Biochemist: The target is a bacterial NADPH:quinone oxidoreductase, with this sequence: MNSPLTQVGIIVGSIRKASYSRQLANALIDRAPAAWSCSIIEIHDLSMYNQDLDDNPPLPWTRFRQEVAASDAVLFVTPEYNRSIPGVLKNATDIGSRPSGQNVFNSKPAAIVSLTPYTGGGALANHALRQSIVYLNLAVMQQPEAYISEIDKIVDEHGKVTDIQADKLLRAFMKGFESWVKRIGS

The starting binder is: AEIELDDDGIVTVSTPRGSGRVIIRFDADDPELVEIFLDAFADDDDDDDSADDARELLALVRRR

Structural biologist: Every structure and binding effect here is predicted by computer, not measured.

Biochemist: I36K + F41Y in the binder: keep or toss?

Structural biologist: Toss; predicted binding worsens sharply. Both sit on the binder's first helix. I36 lies against the target's A172 and K175, whereas lysine only grazes S179. Tyrosine retains F41's contact with target L169. Burdening a greasy helix face with polar groups may be the problem.

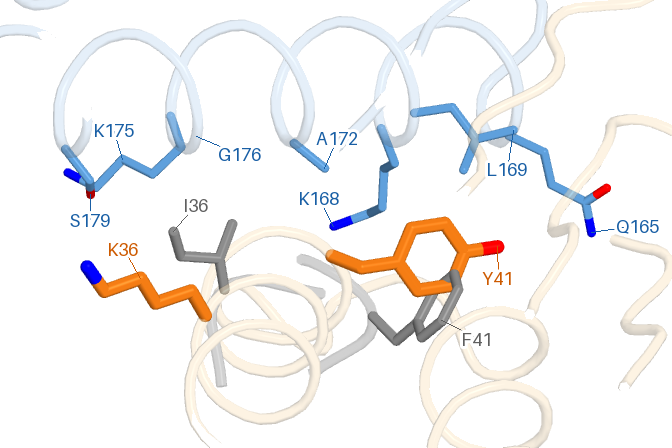
I36K + F41Y, old side chains gray and new ones orange, with target K168, L169, A172, K175 and S179 in blue. Each close-up shows one of several predicted models, with close polar atoms joined by dashes; the text goes by what most predictions agree on, which may be fewer bonds.

Biochemist: Is S19L + D49P an improvement or a regression?

Structural biologist: A large predicted regression, with no reliable binding pose. These loop residues only brush the target, S19 at K153 and I154, D49 at Q165, so contacts don't explain it.

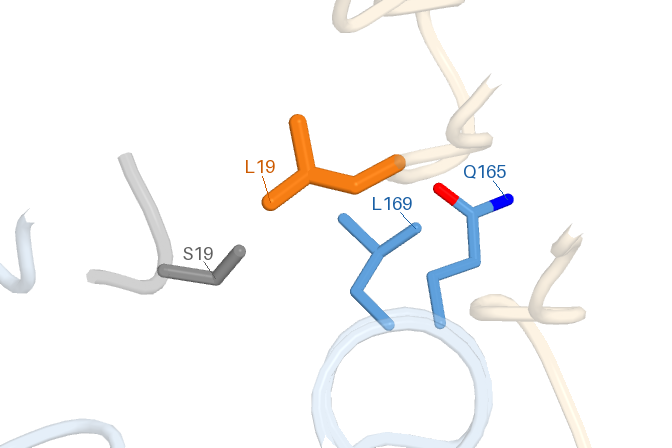
S19L overlaid on the earlier pose, with target Q165 and L169.

Biochemist: True or false: V22I + F41L costs some binding.

Structural biologist: False; predicted binding is retained. On the binder's third strand, V22 nestles among target I148, I154, A166 and L169, and the larger isoleucine also reaches L170. Leucine at 41 gives up L169. The starting design remains the current lead.

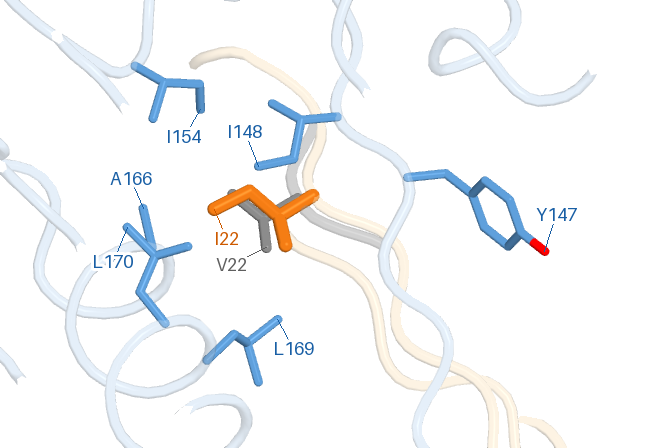
V22I among target I148, I154, A166, L169 and L170.

Biochemist: Any benefit from V13K + I23V?

Structural biologist: None; it's a severe predicted liability, and placement becomes uncertain. V13, on the second strand, covers target L169, an unwelcoming neighbor for a charge. I23 pairs with target Y147 through its backbone, which valine could also do, so I suspect the lysine.

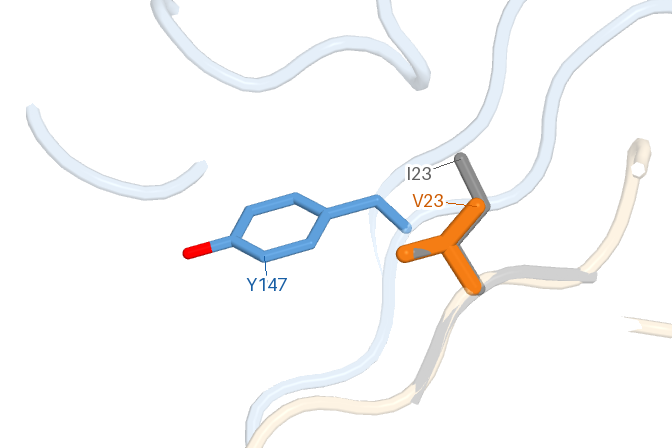
I23V beside target Y147.

Biochemist: Keep or toss F37W + F41D?

Structural biologist: Toss; modelled binding falls steeply, leaving no dependable pose. The first helix's F37 rests on target P144, L169 and A172, and F41 on L169. Tryptophan may crowd that patch, while aspartate brings charge to it.

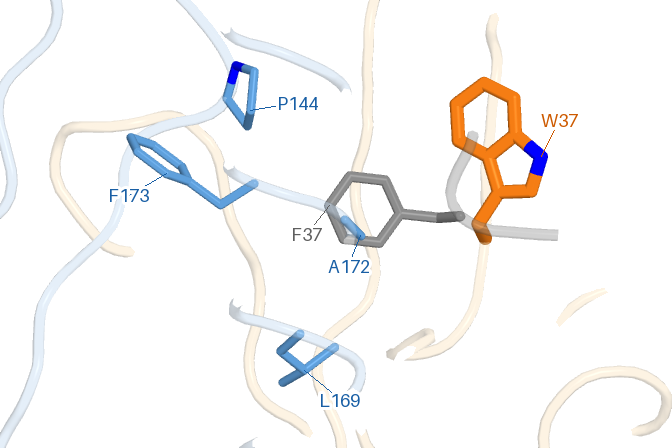
F37W overlaid on the earlier pose, with target P144, L169, A172 and F173.

Biochemist: Does T15S + I24W improve on the current lead or regress?

Structural biologist: It regresses badly in the prediction. Serine trades loop residue T15's packing on target Q165 and A166 for a hydrogen bond to Q165. On the third strand, tryptophan keeps I24's target partners L169 and F173, loses A146 and reaches P144 and A172. Binder F37 loses A172, suggesting that the bulky ring displaces it.

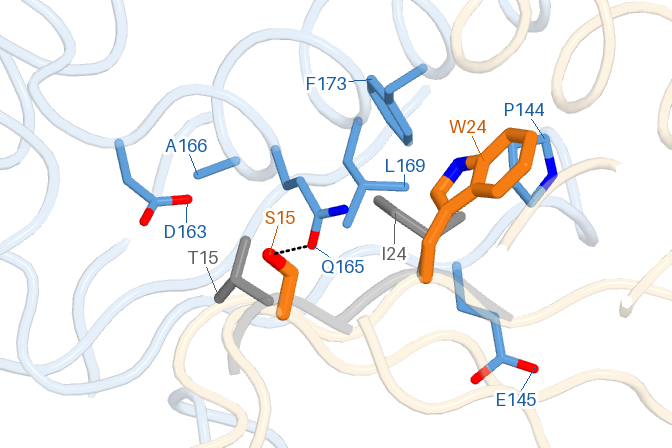
T15S + I24W with target P144, Q165, A166, L169 and F173.

Biochemist: True or false: R21Q + F41Q weakens binding.

Structural biologist: True, much predicted binding is lost, along with any trustworthy pose. Strand residue R21 pairs backbones with target S149 and packs against it. Glutamine could preserve the pairing, but is a polar substitute for F41 against target L169. Either replacement could be responsible.

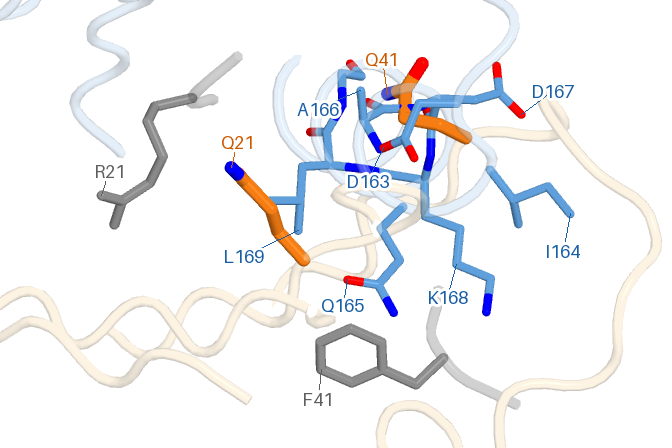
R21Q + F41Q overlaid on the earlier pose, with target residues D163 through L170.

Biochemist: Does D27N + S50H bring any benefit?

Structural biologist: No predicted benefit, no harm. At the third strand's end, asparagine preserves D27's backbone hydrogen bond to target Q143. On the second helix, histidine swaps S50's hydrogen bond to target K168 for one to Q165. The current lead stays.

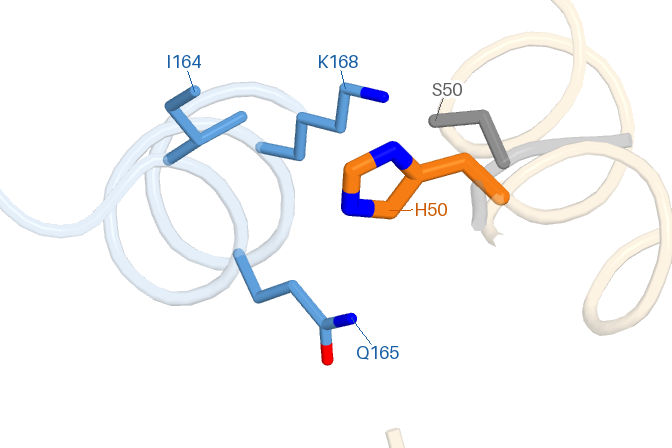
S50H with target I164, Q165 and K168.

Biochemist: S19G + F41Y: keep or toss?

Structural biologist: Toss; computed binding is far worse, and the pose is unresolved. Glycine may loosen the loop at 19, and tyrosine adds a hydroxyl near target L169. Each replacement has company, so neither is isolated.

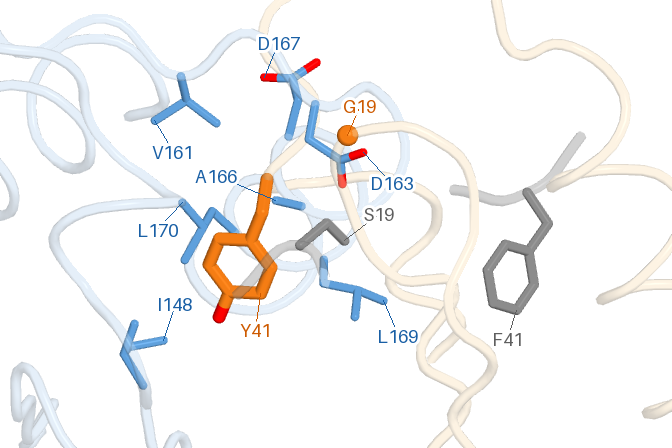
S19G + F41Y overlaid on the earlier pose, with target I148, D163, A166 and L169.

Biochemist: Improvement or regression with D27N + D44E?

Structural biologist: Neither; it's predicted to perform on par. N27 again holds target Q143. Glutamate drops loop residue D44's salt bridge and packing with target K168, so that link looks dispensable.

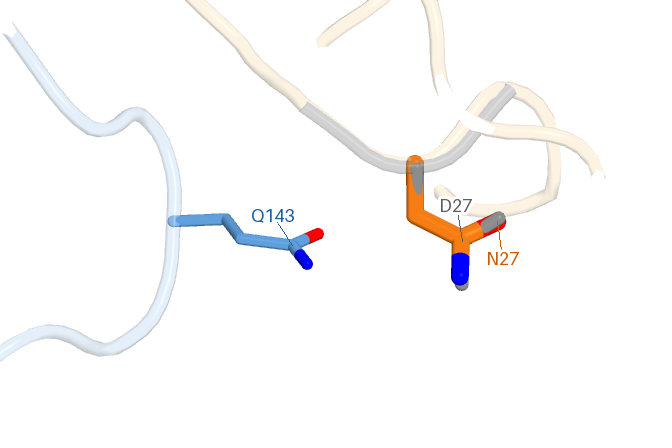
D27N beside target Q143.

Biochemist: True or false: F37M + A40V sacrifices binding.

Structural biologist: True; the predicted loss is large, with no convincing pose. Flexible methionine may cover target P144, L169 and A172 less well than F37's ring. Valine also adds bulk to the first helix, where A40 skims target K168 and A172.

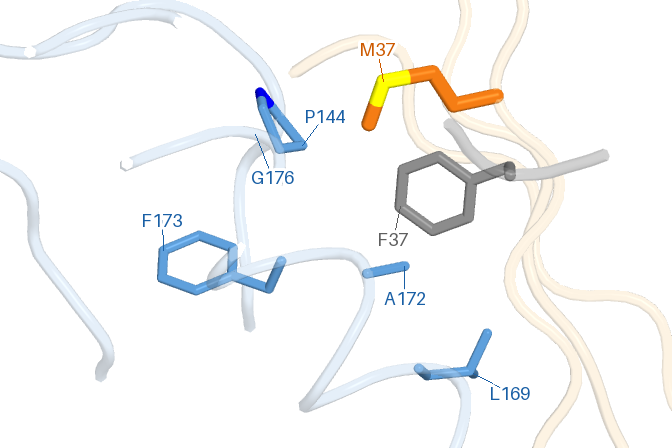
F37M overlaid on the earlier pose, with target P144, L169, A172 and F173.

Biochemist: Anything gained from E32M + D47E?

Structural biologist: No, it's a major predicted liability, and the binder has no settled placement. Methionine cannot reproduce helix residue E32's hydrogen bond to target S179. Glutamate lengthens the loop side chain that forms a salt bridge with target K168. I can't separate their effects.

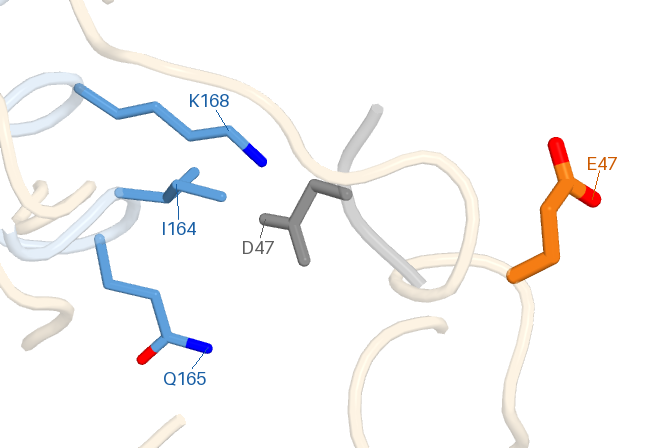
D47E overlaid on the earlier pose, with target I164, Q165 and K168.

Biochemist: Would you keep or toss D27P + E32Q?

Structural biologist: Either; predicted binding is about the same, so the current lead stands. Proline packs on target Q143 instead of hydrogen-bonding. Glutamine retains the bond to target S179, suggesting that position 32 can manage without a charge.

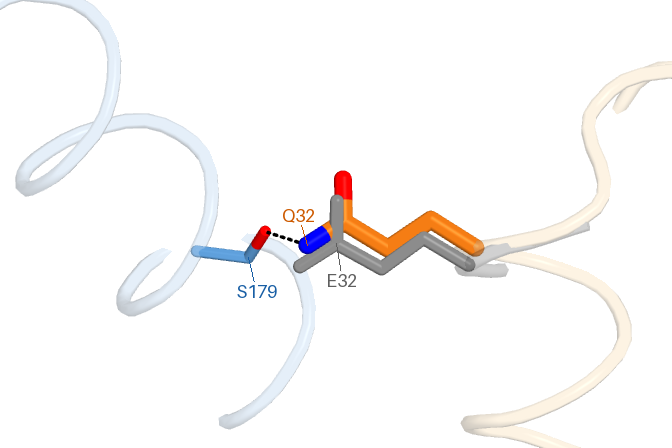
E32Q beside target S179.

Biochemist: Is I23E + D43E a step forward or back?

Structural biologist: Forward; predicted binding improves, and this design becomes the current lead. E23 keeps the backbone pairing with target Y147, while loop position 43 has no lasting target contact before or after. Binder S19 gains a hydrogen bond to target D163, and R21 stops packing on S149. These shifts don't clearly explain the gain.

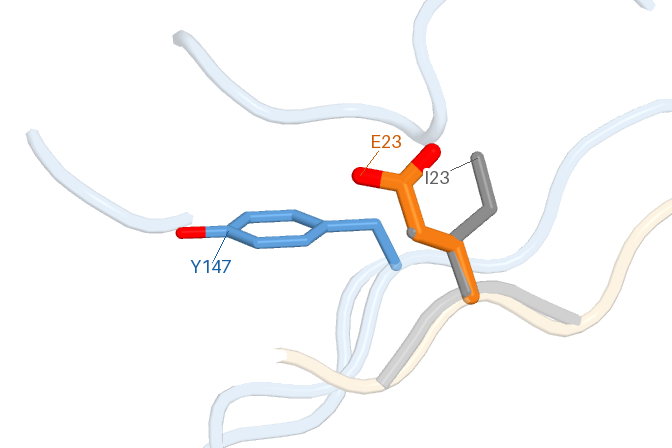
I23E beside target Y147.

Biochemist: True or false: adding D27P + D46G costs binding.

Structural biologist: False; modelled binding holds level, and neither replacement carries forward. Proline again leans on target Q143, and glycine removes the loop's faint touch on target I164. Both sites seem forgiving.

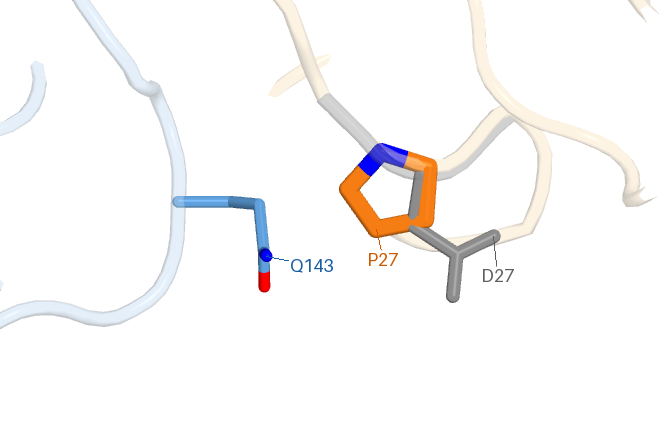
D27P beside target Q143.

Biochemist: Any benefit from F41L + S50G?

Structural biologist: Yes, a predicted benefit, making this the current lead. L41 exchanges packing on target L169 for a backbone hydrogen bond to K168, while glycine surrenders S50's bond to that lysine. Binder F37 gains packing on target P144, and S19 releases D163. Smaller residues may let the helix settle, but F41L + V22I was neutral, so leucine alone can't take the credit.

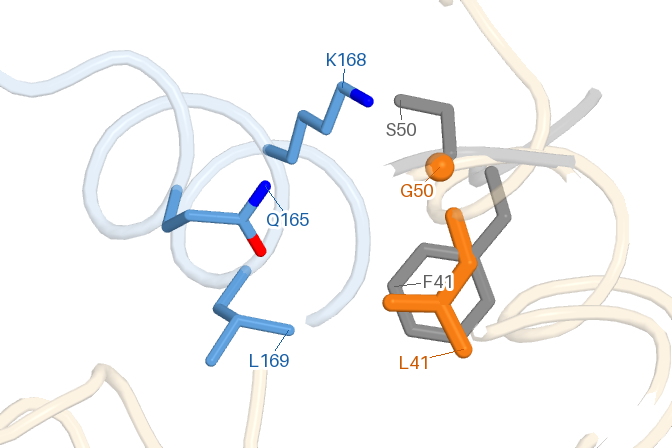
F41L + S50G with target Q165, K168 and L169.

Biochemist: And I10M + A40V, keep or toss?

Structural biologist: Either; predicted binding hardly moves, so the current lead stays. On the second strand, methionine packs on target Q143, which I10 only grazes. Valine extends A40's contact with target A172 to K168 and K175, but binder F37 loses L169, perhaps offsetting that. Tolerance of A40V here points toward F37M as the earlier culprit, although the background differs.

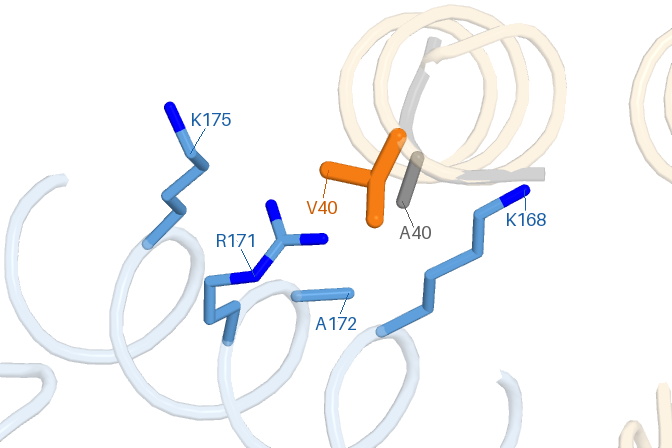
A40V with target K168, R171, A172 and K175.

Biochemist: Which design is best overall?

Structural biologist: The one carrying I23E + F41L + D43E + S50G, which has a confidently modelled interface and better predicted binding than the start: AEIELDDDGIVTVSTPRGSGRVEIRFDADDPELVEIFLDALAEDDDDDDGADDARELLALVRRR

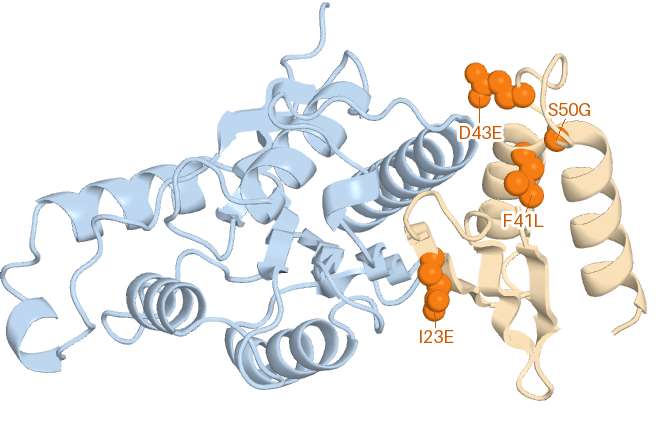
The final complex, target pale blue and binder pale orange, with changed side chains as orange spheres.

Biochemist: What does this target want from a binder?

Structural biologist: The predictions favor a strand paired along the target's edge, with binder R21, E23 and R25 making backbone bonds to target S149, Y147 and E145. Beside it, binder V13, V22, I24, L33, I36 and F37 cover a largely hydrophobic patch around target P144, I148, L169, A172 and F173. That suggests aliphatic residues at 13, 22, 24, 33 and 36, phenylalanine at 37, and leucine or phenylalanine at 41.

At the rim, they favor a hydrogen-bonding side chain at binder position 32, facing target S179. Position 23 accepts glutamate, 27 asparagine or proline, and 50 glycine or histidine.

They disfavor designs with lysine at 13 or 36, tryptophan at 24 or 37, methionine at 32 or 37, or tyrosine, aspartate or glutamine at 41, as well as those altering S19. Because replacements come in pairs, each warning is an inference.